Biochemist: This site on a STAS domain-containing protein mixes greasy helical side chains with charges and polar loops. How does a nanobody cover the first while satisfying the rest?

The target: MKIEKTLEGKTLTVKLDGRLDTNTTPKVEEELKEILPGVEDLVLDFGDLKYISSAGLRLILSTQKTMNQQGSLVIRNVNDMVMEIFETTGFDDVLTIE

The starting nanobody: QWQLVESGGGLVQAGGSLRLSCTASGFSISDAILGWYRQTAGNEREWVALIDSDGITLYADSVKGRFTISRDNAKNTVYLQMNSLKPEDTAVYYCTAIGSRRRSGDFVLYWGQGTPVTVSS

Structural biologist: The structures and binding effects are all predictions, not measurements, and may be mistaken. Numbering runs sequentially along each chain, not by an antibody scheme. Each mutant is built on and compared with the baseline, the best design so far.

Biochemist: In the binder's CDR3, S100 hydrogen-bonds to target S54. Does S to T at position 100 improve, impair or maintain binding?

Structural biologist: It likely maintains it, so the baseline stays. Threonine only grazes target S54, suggesting that the serine's hydrogen bond contributes little.

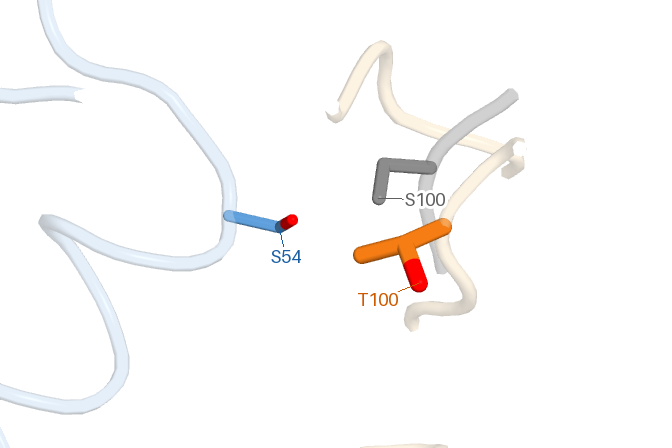
S to T at position 100 beside target S54, with the old side chain gray, the new one orange and target residues blue. Here and below, any dashes link polar atoms that lie close in one sampled model; the discussion ignores those that don't recur across predictions.

Biochemist: D52 in CDR2 lightly touches target R58 and L61. Would D to G at position 52 disrupt binding?

Structural biologist: No, predicted binding looks undisturbed, and the baseline keeps D52. Glycine just brushes target L61; there is probably little contact to lose here.

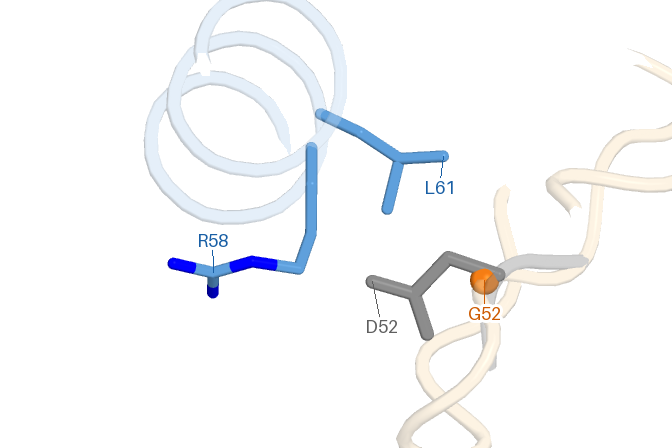
D to G at position 52, with target R58 and L61.

Biochemist: I56 in CDR2 rests against target S62 and K65, and S100 has its bond to target S54. With I to L at position 56 and S to D at position 100, does the binder hold on any differently?

Structural biologist: Yes, it is predicted to hold better, and this becomes the baseline. L56 adds target L61 to its contacts. D100 nestles against target S53 and S54, hydrogen-bonding to both, including the S54 backbone. A carboxylate suits such donors at the start of a helix, but either substitution could supply the gain.

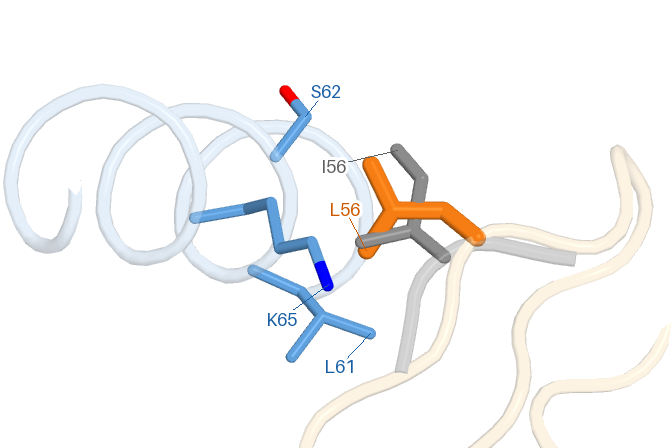
I to L at position 56, with target L61, S62 and K65.

Biochemist: I33 in CDR1 lies against target L57, R58 and F91, and I98 in CDR3 against target T89 and F91. What is your estimate for I to D at both positions 33 and 98?

Structural biologist: Binding is likely impaired severely. No reliable pose emerges, so I can't describe new contacts. Burying charges against a hydrophobic patch is probably costly, though the two effects can't be separated.

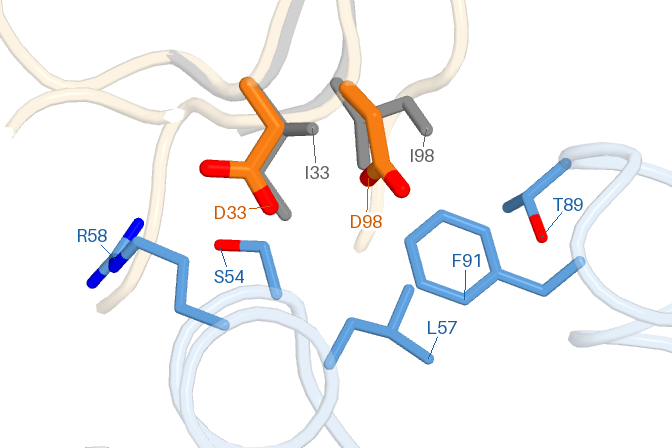
I to D at positions 33 and 98, overlaid on the earlier pose, with target S54, L57, R58, T89 and F91.

Biochemist: F107 in CDR3 contacts target I52, S53, S54, L57 and I85. Would F to T at position 107 disrupt binding?

Structural biologist: Yes, predicted binding weakens. Threonine makes backbone-mediated hydrogen bonds with target Y51 and I52, but the ring's packing goes, and binder I33 loses target F91. In this baseline, the new bonds apparently don't cover the loss.

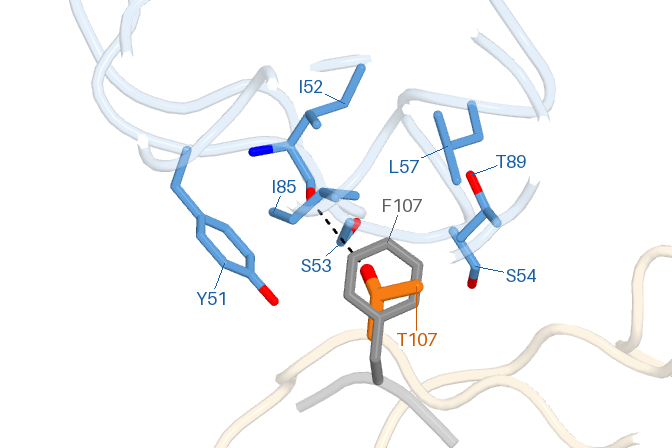
F to T at position 107, with target Y51, I52, S53, S54, L57 and I85.

Biochemist: Binder D100 hydrogen-bonds to target S53 and S54. If we swap in D to W at position 100, does the hold change?

Structural biologist: Yes, the modelled hold loosens. Tryptophan scarcely reaches target S54, and binder I33 loses target R58. The bulky ring probably can't reproduce aspartate's polar network.

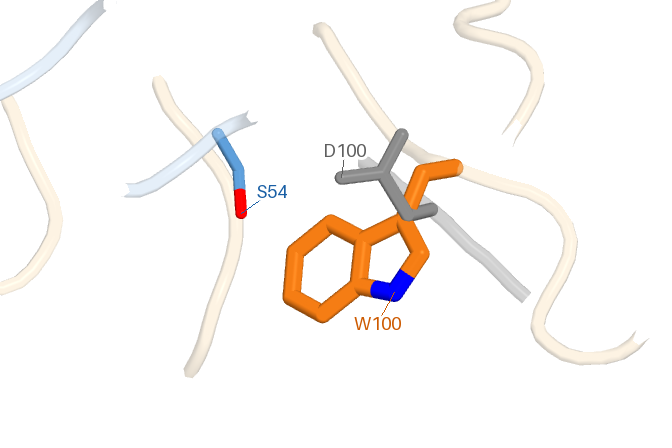
D to W at position 100 near target S54, with the old binder overlaid on the new pose.

Biochemist: L109 in CDR3 leans on target T88. Does L to A at position 109 improve, impair or maintain binding?

Structural biologist: It likely improves it, and A109 joins the baseline. Alanine sits against target T89. In the binder's framework, R45 gains a salt bridge to target D93, and W111 meets target G90. The smaller side chain may let this face settle closer.

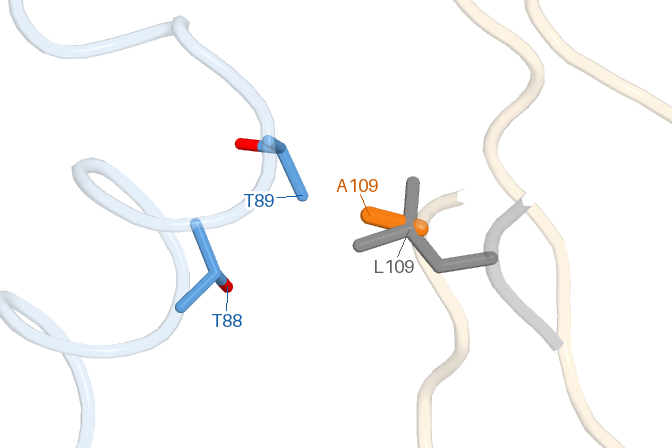
L to A at position 109, with target T88 and T89.

Biochemist: Binder I33 now touches target L57, R58, L61 and F91, while F107 touches target S53, S54, L57, I85 and T89. Would I to L at position 33 with F to H at position 107 disrupt binding?

Structural biologist: Yes, binding is expected to suffer. Of those target contacts, L33 keeps only F91 and H107 only I85. Thinner packing is the probable cause, though neither substitution can be blamed alone.

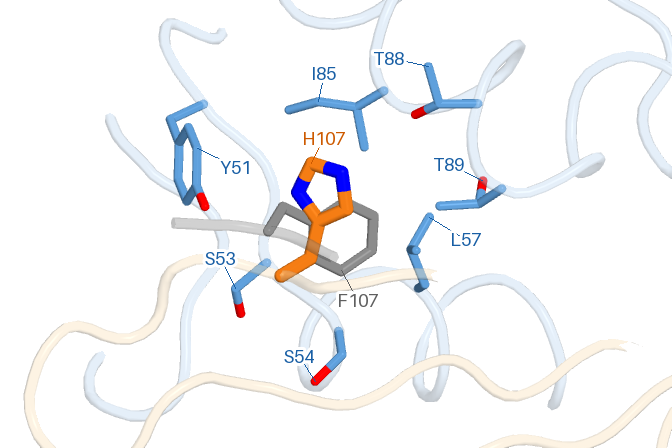
F to H at position 107, with target residues including S53, S54, L57, I85 and T89.

Biochemist: With I33 on that same patch, does I to Q at position 33 alter the hold?

Structural biologist: Yes, the predicted hold is far weaker. Glutamine hydrogen-bonds to the backbone of target S54 and still meets R58, but gives up L57, L61 and F91. An amide seems a poor replacement for hydrocarbon among those target residues.

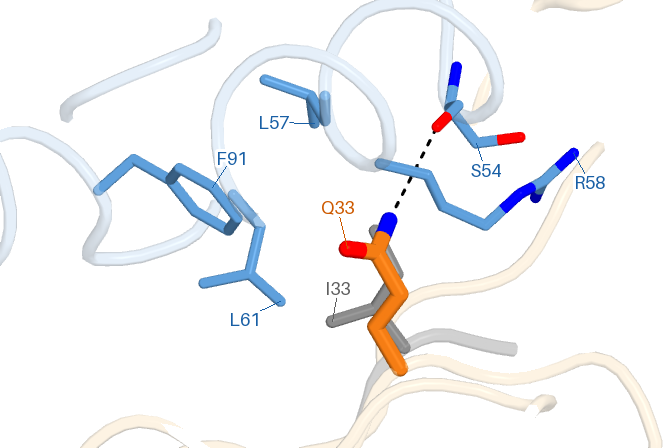
I to Q at position 33, with target S54, L57, R58, L61 and F91.

Biochemist: Binder F107 still spans target S53, S54, L57, I85 and T89. What is your estimate for F to T at position 107 on the present baseline?

Structural biologist: It likely improves binding greatly, and becomes the baseline. T107 makes the backbone-mediated bonds to target Y51 and I52 again, now with further hydrogen bonding to Y51 and packing against I85. Binder D100 regains packing on target S54, although I33 loses target F91 and framework Y37 loses its bond to target T89. Only A109 distinguishes this from the earlier threonine mutant, so a changed seating may be what lets threonine fit.

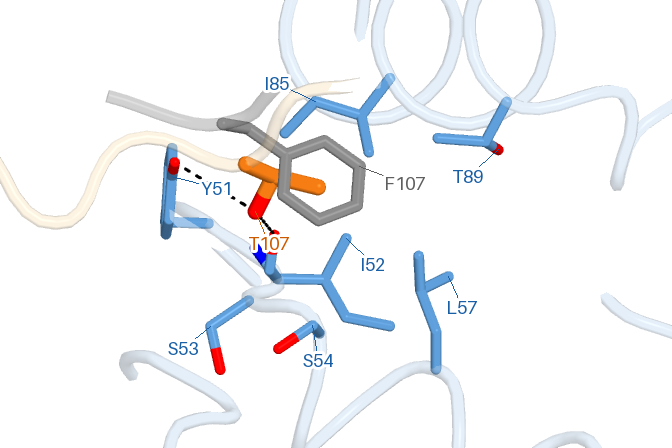
F to T at position 107, with target residues including Y51, I52, S54 and I85.

Biochemist: Binder I98 sits against target T89 and F91. Would I to W at position 98 disrupt binding?

Structural biologist: Yes, predicted binding falls sharply. Tryptophan keeps those partners and adds target S54 and L57, and other CDR3 contacts appear. But binder T107 loses hydrogen bonds to target Y51 and I52, and binder I33 loses target L57. The ring may crowd its neighbors out of more valuable interactions.

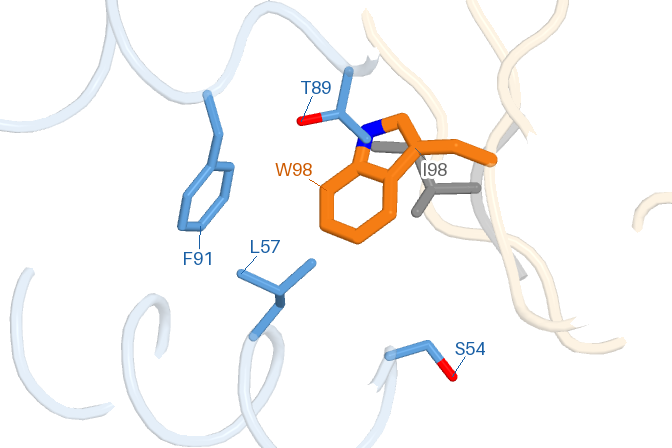
I to W at position 98, with target S54, L57, T89 and F91.

Biochemist: In CDR2, L56 contacts target L61, S62 and K65, and the T57 backbone bonds to that lysine. With L to I at position 56 and T to V at position 57, is the hold any different?

Structural biologist: Not really; it is computed to be about the same, so the baseline stands. V57 keeps the bond, which needs no particular side chain. I56 loses target S62, and binder D52 loses a salt bridge it now makes with target R58, while I33 regains target F91. These shifts may offset each other.

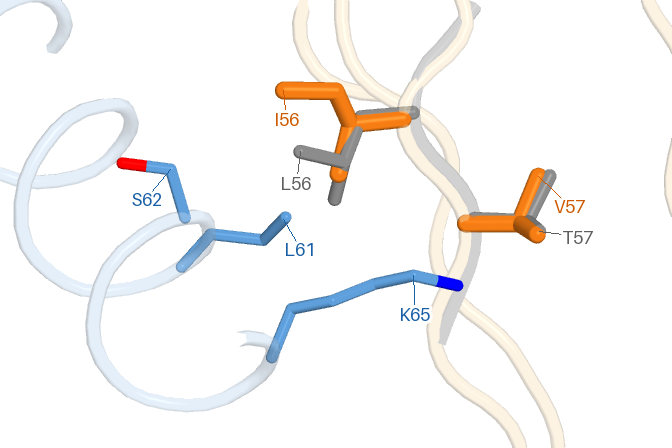
L to I at position 56 and T to V at position 57, with target L61, S62 and K65.

Biochemist: D54 in CDR2 forms a salt bridge with target R58, and T57 has that backbone bond. Does D to S at position 54 with T to Q at position 57 improve, impair or maintain binding?

Structural biologist: It likely maintains it, and neither is carried forward. The new serine hardly meets target R58, while Q57 preserves the bond to target K65. The salt bridge appears dispensable.

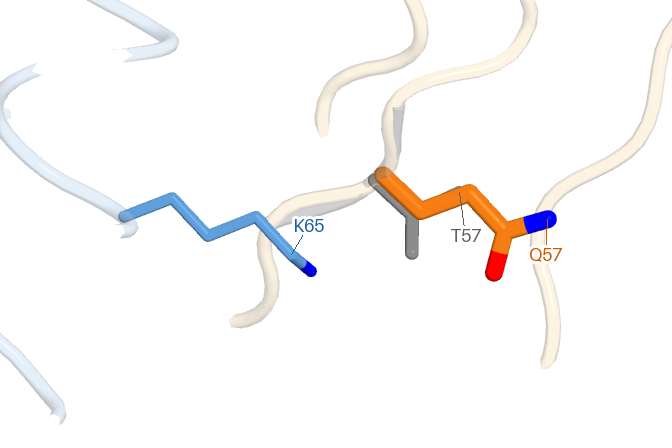
T to Q at position 57, with target K65.

Biochemist: Would D to Q at position 54 alone, replacing that same partner of target R58, disrupt binding?

Structural biologist: No, modelled binding looks unchanged, and the baseline stays. Glutamine finds no lasting target contact. Binder D52 and S53 may already satisfy the arginine.

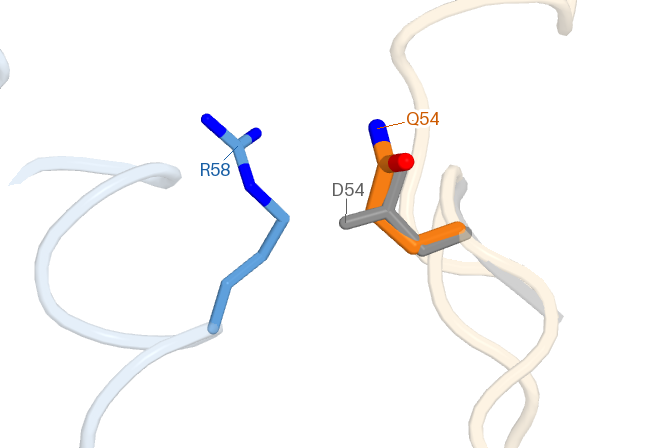
D to Q at position 54, with target R58.

Biochemist: Binder S53 in CDR2 hydrogen-bonds to target R58, and A109 touches target T89. If we swap in S to Q at position 53 and A to H at position 109, does the hold change?

Structural biologist: Yes, it is predicted to be much weaker. Q53 lies against target R58 without the hydrogen bond, H109 shifts to target T88, and binder W111 loses target G90. That resembles the arrangement with leucine at 109, suggesting bulk is unwelcome there, but Q53 may share the blame.

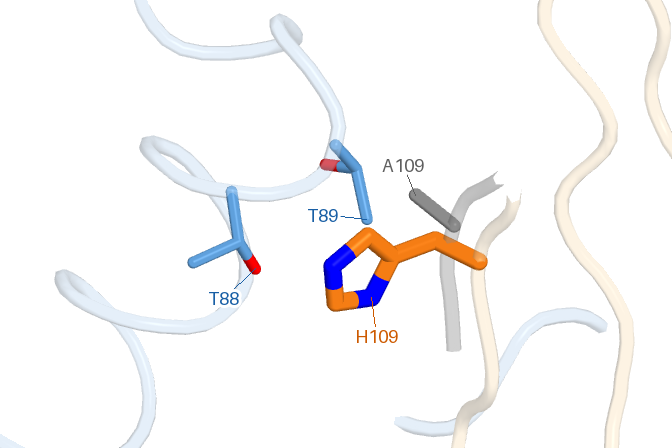
A to H at position 109, with target T88 and T89.

Biochemist: G105 in CDR3 only skims target Y51. What is your estimate for G to H at position 105?

Structural biologist: Binding is likely maintained, and the baseline stays. Histidine's contact with target Y51 is just as faint, probably because this position lies at the rim.

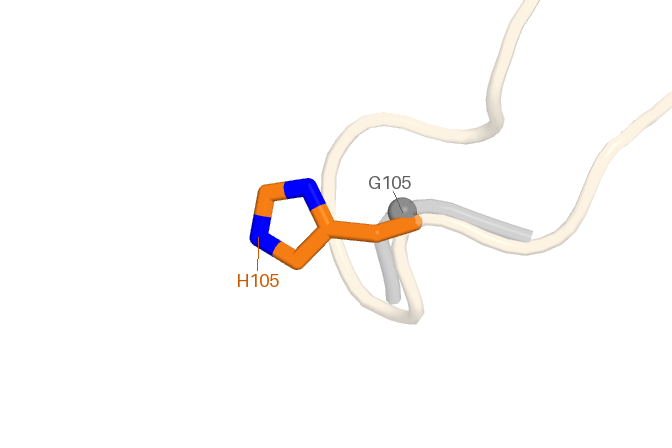
G to H at position 105, with no target residue close enough to be drawn.

Biochemist: Which design comes out best overall?

Structural biologist: The one carrying I to L at position 56, S to D at position 100, F to T at position 107 and L to A at position 109. Its predicted binding is far better than the start's, and its interface is modelled with confidence.

Its sequence: QWQLVESGGGLVQAGGSLRLSCTASGFSISDAILGWYRQTAGNEREWVALIDSDGLTLYADSVKGRFTISRDNAKNTVYLQMNSLKPEDTAVYYCTAIGDRRRSGDTVAYWGQGTPVTVSS

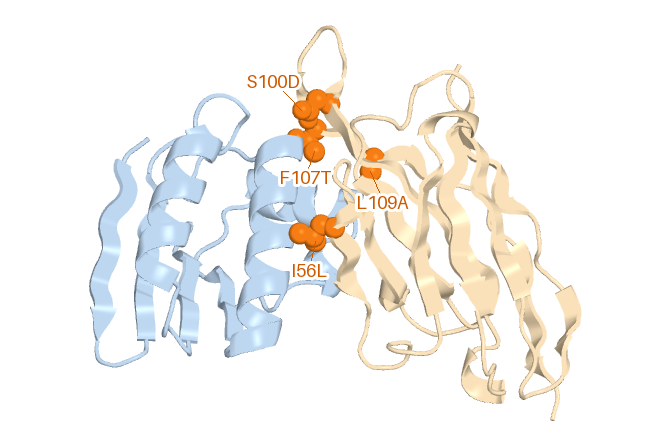
The final complex, with the target pale blue, the binder pale orange and side chains that differ from the start as orange spheres.

Biochemist: So what does this target want from a binder?

Structural biologist: The predictions favor a hydrophobic center of moderate-sized side chains: binder I33, L50, L56, L58 and I98 over target L57, L61, T89 and F91. Beside it, framework Y37, R45, W47 and W111 engage the target from E87 to V94, with R45 pairing with target D92 and D93.

At the polar edge, they favor aspartate at binder position 100 for target S54, and threonine at 107 for target Y51 and I52, provided a small alanine occupies 109. Binder positions 54, 57 and 105 tolerate the replacements tried.

They disfavor glutamine at 33, paired charges at 33 and 98, tryptophan at 98 or 100, and probably bulk at 109. They also favor judging each substitution alongside its neighbors, since the same threonine hurts in one baseline and helps in another.